The target is a DUF1540 domain-containing protein from Bacillota.

Target sequence: MNDLACGVKSCAYNESNCCKREGIKVDGAMAENSASTCCSSFCECGSPRVTSACECEPKRVTNIICDAVKCRYNEDKNCTAKHVDVTGSHAMIASETECATFVGR

Starting nanobody, numbered sequentially along the chain: QVQLVESGGGLVQAGGSLRLSCAASGSVSSIFVEGWYRQAPGKERELVAAIKVALGTTYYADSVKGRFTISRDNAKNTVYLQMNSLKPEDTAVYYCAAALYGAPSPYWGQGTQVTVSS

All structures and binding outcomes described here come from computation, and none has been measured.

Trial 1 swaps the binder's alanine 99 to leucine and glycine 102 to asparagine. The result is a large predicted loss against the starting design, which remains the reference. Both positions lie in CDR3, the third binding loop, where Ala99 rests against target Met30 and the Gly102 backbone hydrogen-bonds to target Asp27. Small residues may be what lets the loop come this close, but the variant cannot be placed reliably, so its new contacts are unknown.

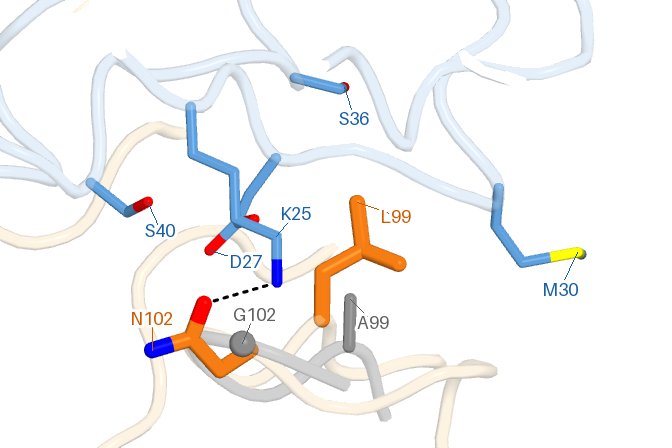
Alanine 99 to leucine and glycine 102 to asparagine near target Asp27 and Met30, with old side chains gray, new ones orange and target residues blue. In every panel, a dashed line is a polar contact in that particular model; the text follows the consensus of the predictions, so the two can differ.

Trial 2 combines glycine 35 to threonine with glycine 102 to asparagine, and is predicted to destabilize the complex greatly. In the reference, Gly35 of CDR1 only grazes target Met30. The variant has no dependable bound arrangement. Glycine permits backbone shapes that other residues resist, so either swap could distort the binder. Asn102 now appears in two losses, though never alone.

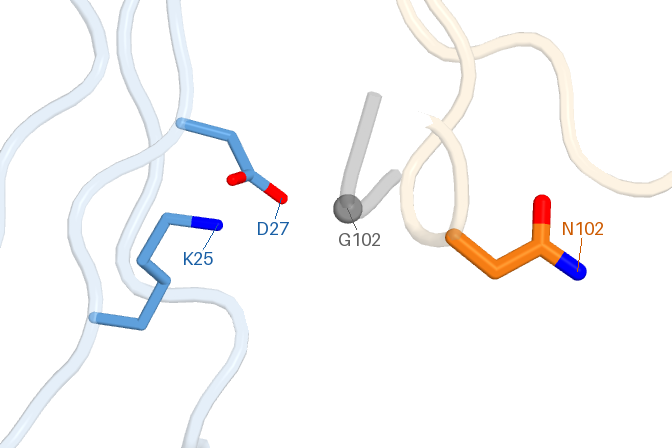
Glycine 102 to asparagine, overlaid on the reference pose, with target Lys25 and Asp27.

In trial 3, phenylalanine 32 to tyrosine and valine 33 to threonine make the design far less likely to bind, by the model. In the reference CDR1, Phe32 lies against target Asp27, Thr37 and Cys38, while Val33 meets target Met30 and Ser36. Each swap introduces a hydroxyl, which is costly to bury without a hydrogen-bond partner. That is a plausible reason, though the variant yields no trustworthy pose to check it against.

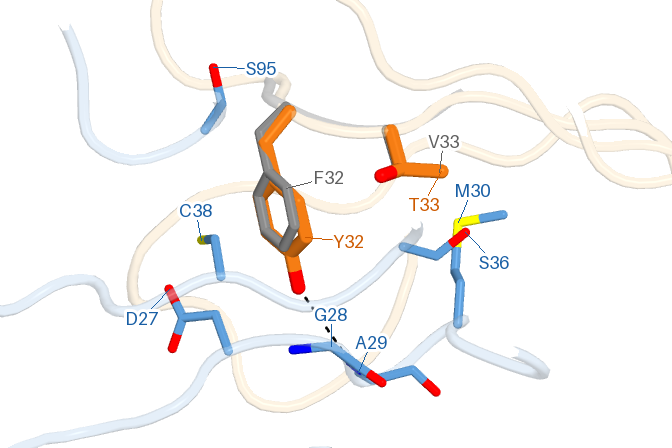
Phenylalanine 32 to tyrosine and valine 33 to threonine, with target Asp27, Met30, Ser36 and Cys38.

Trial 4 changes glutamate 34 to threonine and serine 105 to glutamate, for a predicted gain. Before and after, position 34 in CDR1 just brushes target Met30, and position 105 in CDR3 just brushes target Ala29. The contacts therefore do not explain the result. Removing a charge beside a hydrophobic methionine may be favorable, but the two effects cannot be separated. Both swaps enter the reference.

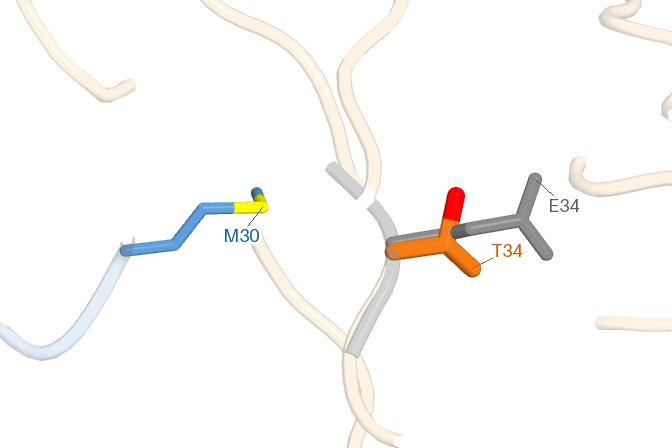
Glutamate 34 to threonine beside target Met30.

Trial 5 pairs alanine 99 to leucine with proline 104 to arginine, and is expected to hurt badly. In the reference CDR3, Ala99 contacts target Met30, and Pro104 sits at the fringe of target Ala29, Asp67 and Lys77. Arginine could in principle pair with that aspartate, yet no convincing complex emerges. Leucine may crowd the methionine, as it may have in trial 1, or losing proline may loosen the loop.

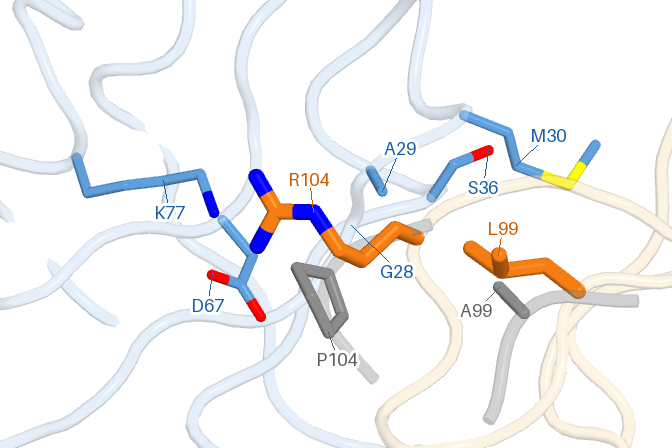
Alanine 99 to leucine and proline 104 to arginine, with target Ala29, Met30, Asp67 and Lys77.

Trial 6, lysine 52 to threonine with tyrosine 101 to isoleucine, is predicted to stabilize the complex. In CDR2, Lys52 hydrogen-bonds to the target backbone at Ala35, Thr37, Ser95 and Thr97, whereas Thr52 simply leans on target Ala35. In CDR3, Tyr101 contacts target Cys38 and Ala94 and hydrogen-bonds to target Ser95, whereas Ile101 only skims that region. Binder Ala54 and Leu55 also lose their respective contacts with target Ile93 and Glu96.

The lost contacts do not account for a gain. One possibility is that the old hydrogen bonds fail to repay the cost of stripping water from the polar groups involved. The two swaps are carried forward together.

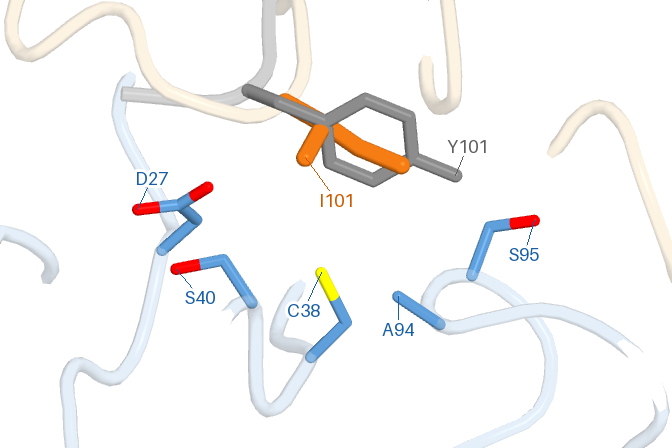
Tyrosine 101 to isoleucine, with target Cys38, Ser40, Ala94 and Ser95.

Trial 7 swaps phenylalanine 32 to serine and leucine 100 to phenylalanine, giving a large predicted loss. The binder's Phe32 now reaches target Ser95 as well as Asp27, Thr37 and Cys38, while Leu100 in CDR3 has only marginal contact with target Asp27. The variant's placement is uncertain. Serine cannot fill the space of an aromatic ring, which is a likely problem, although the new ring at 100 could also interfere.

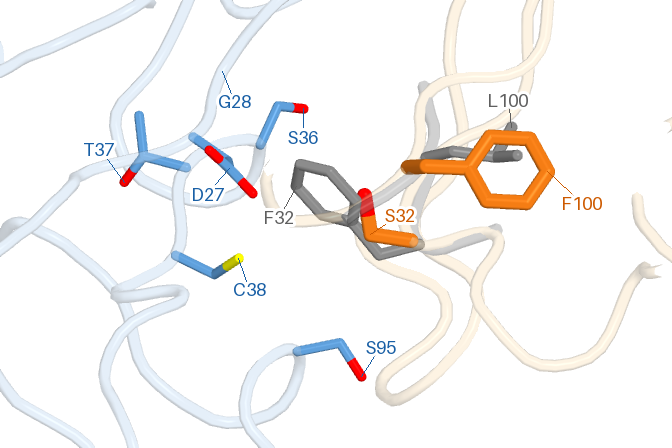
Phenylalanine 32 to serine and leucine 100 to phenylalanine, overlaid on the reference pose, with target Asp27, Thr37, Cys38 and Ser95.

Trial 8 makes the swaps threonine 34 to asparagine and threonine 52 to valine. By the model, this design is much less likely to bind. Locally little changes: Asn34 still grazes target Met30, and Val52 still meets target Ala35. Elsewhere, binder Tyr37 gains a hydrogen bond to the target Met30 backbone and Leu55 regains target Glu96, but binder Thr57 and Tyr59 part from target Ala35 and Glu32. This suggests that small swaps can shift how the whole binder sits.

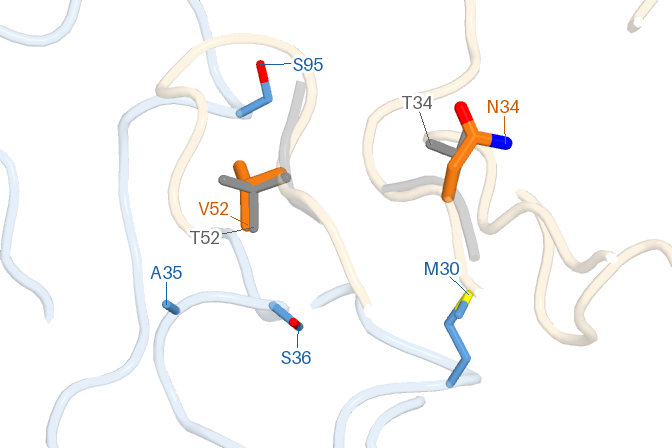
Threonine 34 to asparagine and threonine 52 to valine, with target Met30, Ala35, Ser36 and Ser95.

In trial 9, leucine 55 to phenylalanine and tyrosine 59 to phenylalanine are expected to help. Both lie in CDR2. Leu55 has no consistent partner in the reference, but Phe55 settles against target Glu96, and Phe59 keeps the tyrosine's contact with target Glu32. A flat ring can cover the nonpolar stem of a glutamate, so the new contact may contribute, though neither swap is tested alone. This design becomes the reference.

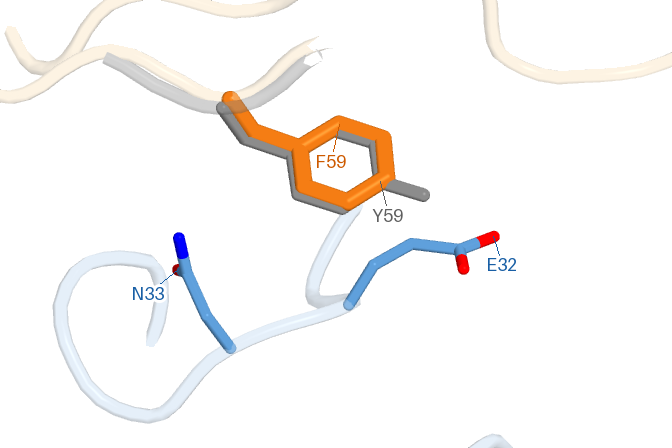
Tyrosine 59 to phenylalanine beside target Glu32 and Asn33.

Trial 10 changes glycine 35 to proline and proline 106 to threonine, and a large predicted loss follows. In the reference, Gly35 is at the edge of target Met30, and Pro106 in CDR3 covers target Ala29 and Met30. The model cannot dock the variant with confidence. Proline at 35 could disrupt the binder's backbone, while threonine at 106 gives up a rigid, nonpolar ring beside the methionine.

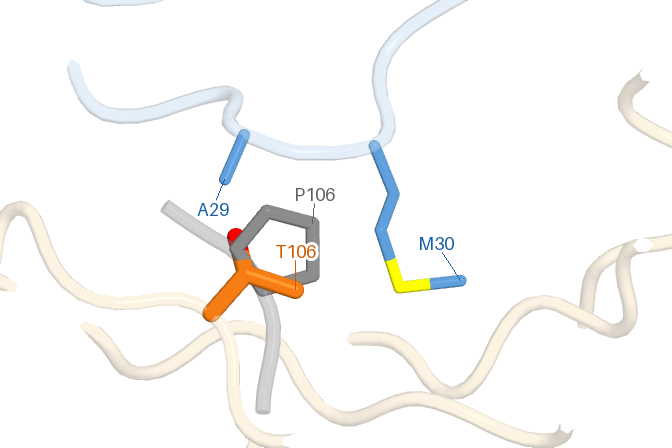
Proline 106 to threonine, overlaid on the reference pose, with target Ala29 and Met30.

Trial 11 joins valine 33 to leucine with glycine 102 to alanine, and is predicted to destabilize the complex severely. Each swap adds only one carbon, yet no reliable pose remains. The fit of binder Val33 against target Met30 and Ser36 may leave no spare room, and the same may hold where the Gly102 backbone bonds to target Asp27.

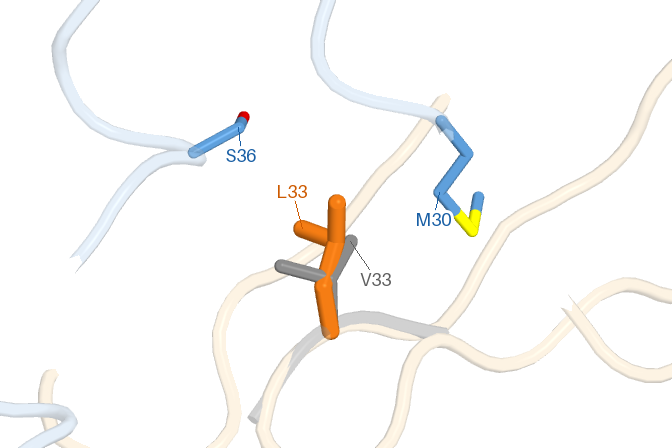
Valine 33 to leucine beside target Met30 and Ser36.

Trial 12, threonine 52 to valine with phenylalanine 55 to tyrosine, is expected to hurt. Val52 keeps the contact with target Ala35, and Tyr55 stays on target Glu96 while adding a hydrogen bond to its backbone. However, binder Thr57 loses target Ala35, and Phe59 trades target Glu32 for Ala35. The same contacts disappear in trial 8, which also contains Val52, so the threonine hydroxyl may help organize CDR2.

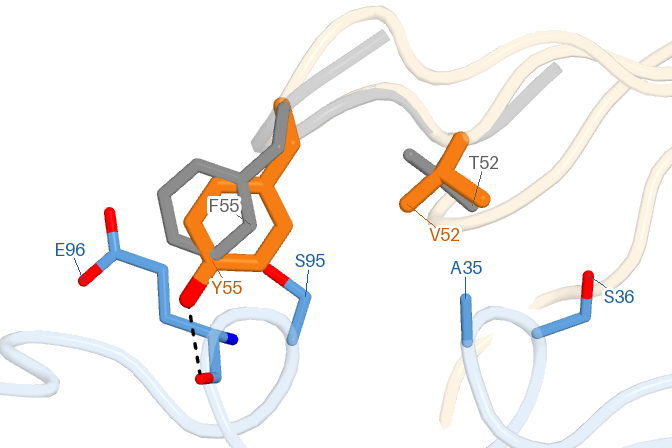
Threonine 52 to valine and phenylalanine 55 to tyrosine, with target Ala35, Ser36, Ser95 and Glu96.

Trial 13 swaps phenylalanine 55 to tyrosine and phenylalanine 59 to serine. Predicted binding is essentially unchanged, and the reference stays. Tyr55 maintains the contact with target Glu96, while Ser59 leaves target Glu32 and only brushes target Asn33. Unless the effects cancel, the ring at 59 is dispensable and tyrosine is acceptable at 55. That makes Val52 the likelier source of the loss in trial 12.

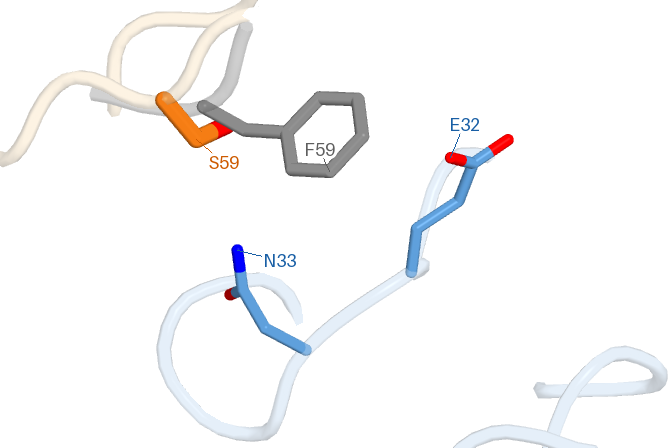
Phenylalanine 59 to serine beside target Glu32 and Asn33.

In trial 14, phenylalanine 32 to threonine and alanine 97 to isoleucine bring a large predicted loss. Threonine removes the ring that spans target Asp27, Thr37, Cys38 and Ser95. Isoleucine adds branched bulk at the base of CDR3, where Ala97 meets target Met30. One swap may leave a gap and the other cause crowding, but without a credible pose the blame cannot be divided.

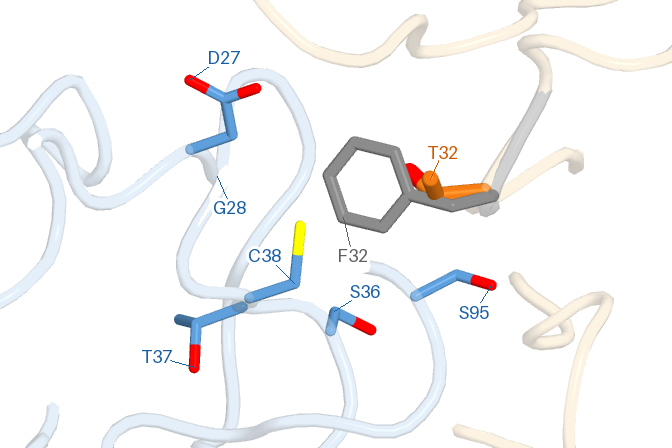
Phenylalanine 32 to threonine, overlaid on the reference pose, with target Asp27, Thr37, Cys38 and Ser95.

Trial 15 changes isoleucine 101 to tyrosine and alanine 103 to valine, leaving the design less likely to bind, by the model. In the current reference, Ile101 rests against target Ser40. Tyr101 recovers its contacts with target Cys38 and Ala94 and its hydrogen bonding to Ser95, while position 103 stays peripheral to target Ala29 and Asp67. Binder Ala54 gains target Ser95, but Phe32 loses target Thr37 and Ser95. The tyrosine may compete with Phe32 for that surface, which would also fit trial 6, although Val103 could contribute.

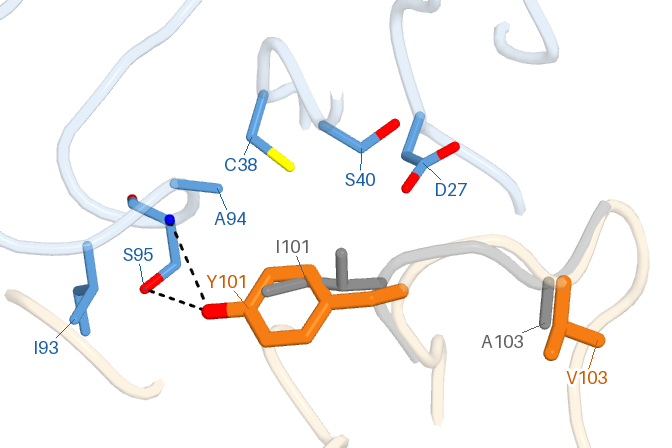
Isoleucine 101 to tyrosine and alanine 103 to valine, with target Cys38, Ser40, Ala94 and Ser95.

Trial 16 combines phenylalanine 32 to leucine with proline 106 to phenylalanine, and is expected to hurt greatly. Both positions stay nonpolar, but the model finds no secure placement. Leucine may not reproduce the flat ring's fit against target Asp27, Thr37, Cys38 and Ser95, and phenylalanine may be too large for proline's place over target Ala29 and Met30. Shape seems to matter beyond hydrophobicity.

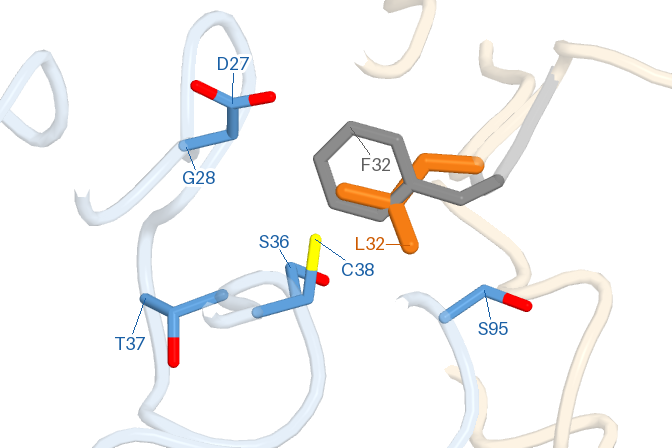
Phenylalanine 32 to leucine, overlaid on the reference pose, with target Asp27, Thr37, Cys38 and Ser95.

Trial 17 swaps phenylalanine 55 to isoleucine and proline 104 to leucine, for a large predicted loss. Ile55 fails to hold the ring's contact with target Glu96. Leu104 remains only in glancing contact with target Ala29, Asp67 and Lys77, and now also Lys25. Losing the aromatic contact, the proline's restraint on CDR3, or both could explain the outcome.

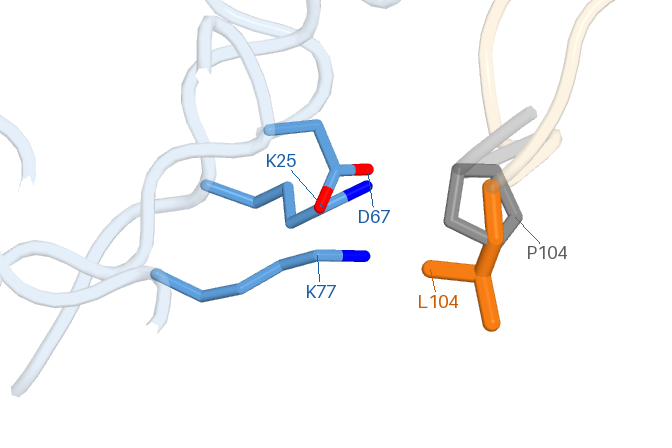
Proline 104 to leucine, with target Lys25, Asp67 and Lys77.

The best design overall is the one from trial 9, which carries Thr34, Thr52, Phe55, Phe59, Ile101 and Glu105. It represents a large predicted gain over the start, and its modelled interface is moderately confident.

Final sequence: QVQLVESGGGLVQAGGSLRLSCAASGSVSSIFVTGWYRQAPGKERELVAAITVAFGTTFYADSVKGRFTISRDNAKNTVYLQMNSLKPEDTAVYYCAAALIGAPEPYWGQGTQVTVSS

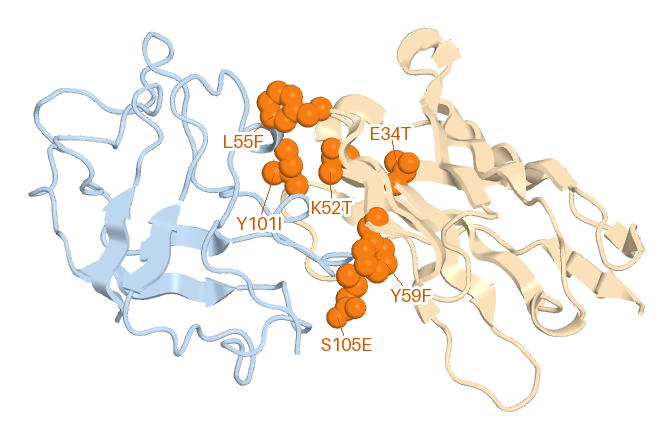
The final complex, with the target pale blue, the binder pale orange and the side chains that differ from the start as orange spheres.

The predictions favor a binder that surrounds target Met30 with closely fitting, largely nonpolar side chains: Val33, framework Tyr37, the small Ala97 and Ala99, and Pro106. They also favor phenylalanine at 32 against target Asp27, Thr37, Cys38 and Ser95, and glycine at 102, whose backbone bonds to target Asp27. Because every trial pairs two swaps, these preferences for single positions remain inferences.

Around that core, the favored binder places Thr52 and Thr57 against target Ala35, an aromatic ring at 55 against target Glu96, and isoleucine at 101 beside target Ser40. Binder Leu47 and Phe59 meet target Glu32, though position 59 appears tolerant. The predictions argue against adding bulk around target Met30, replacing the binder's Phe32, Gly102 or CDR3 prolines, putting valine at 52, and pursuing extra hydrogen bonds at the expense of the surrounding fit.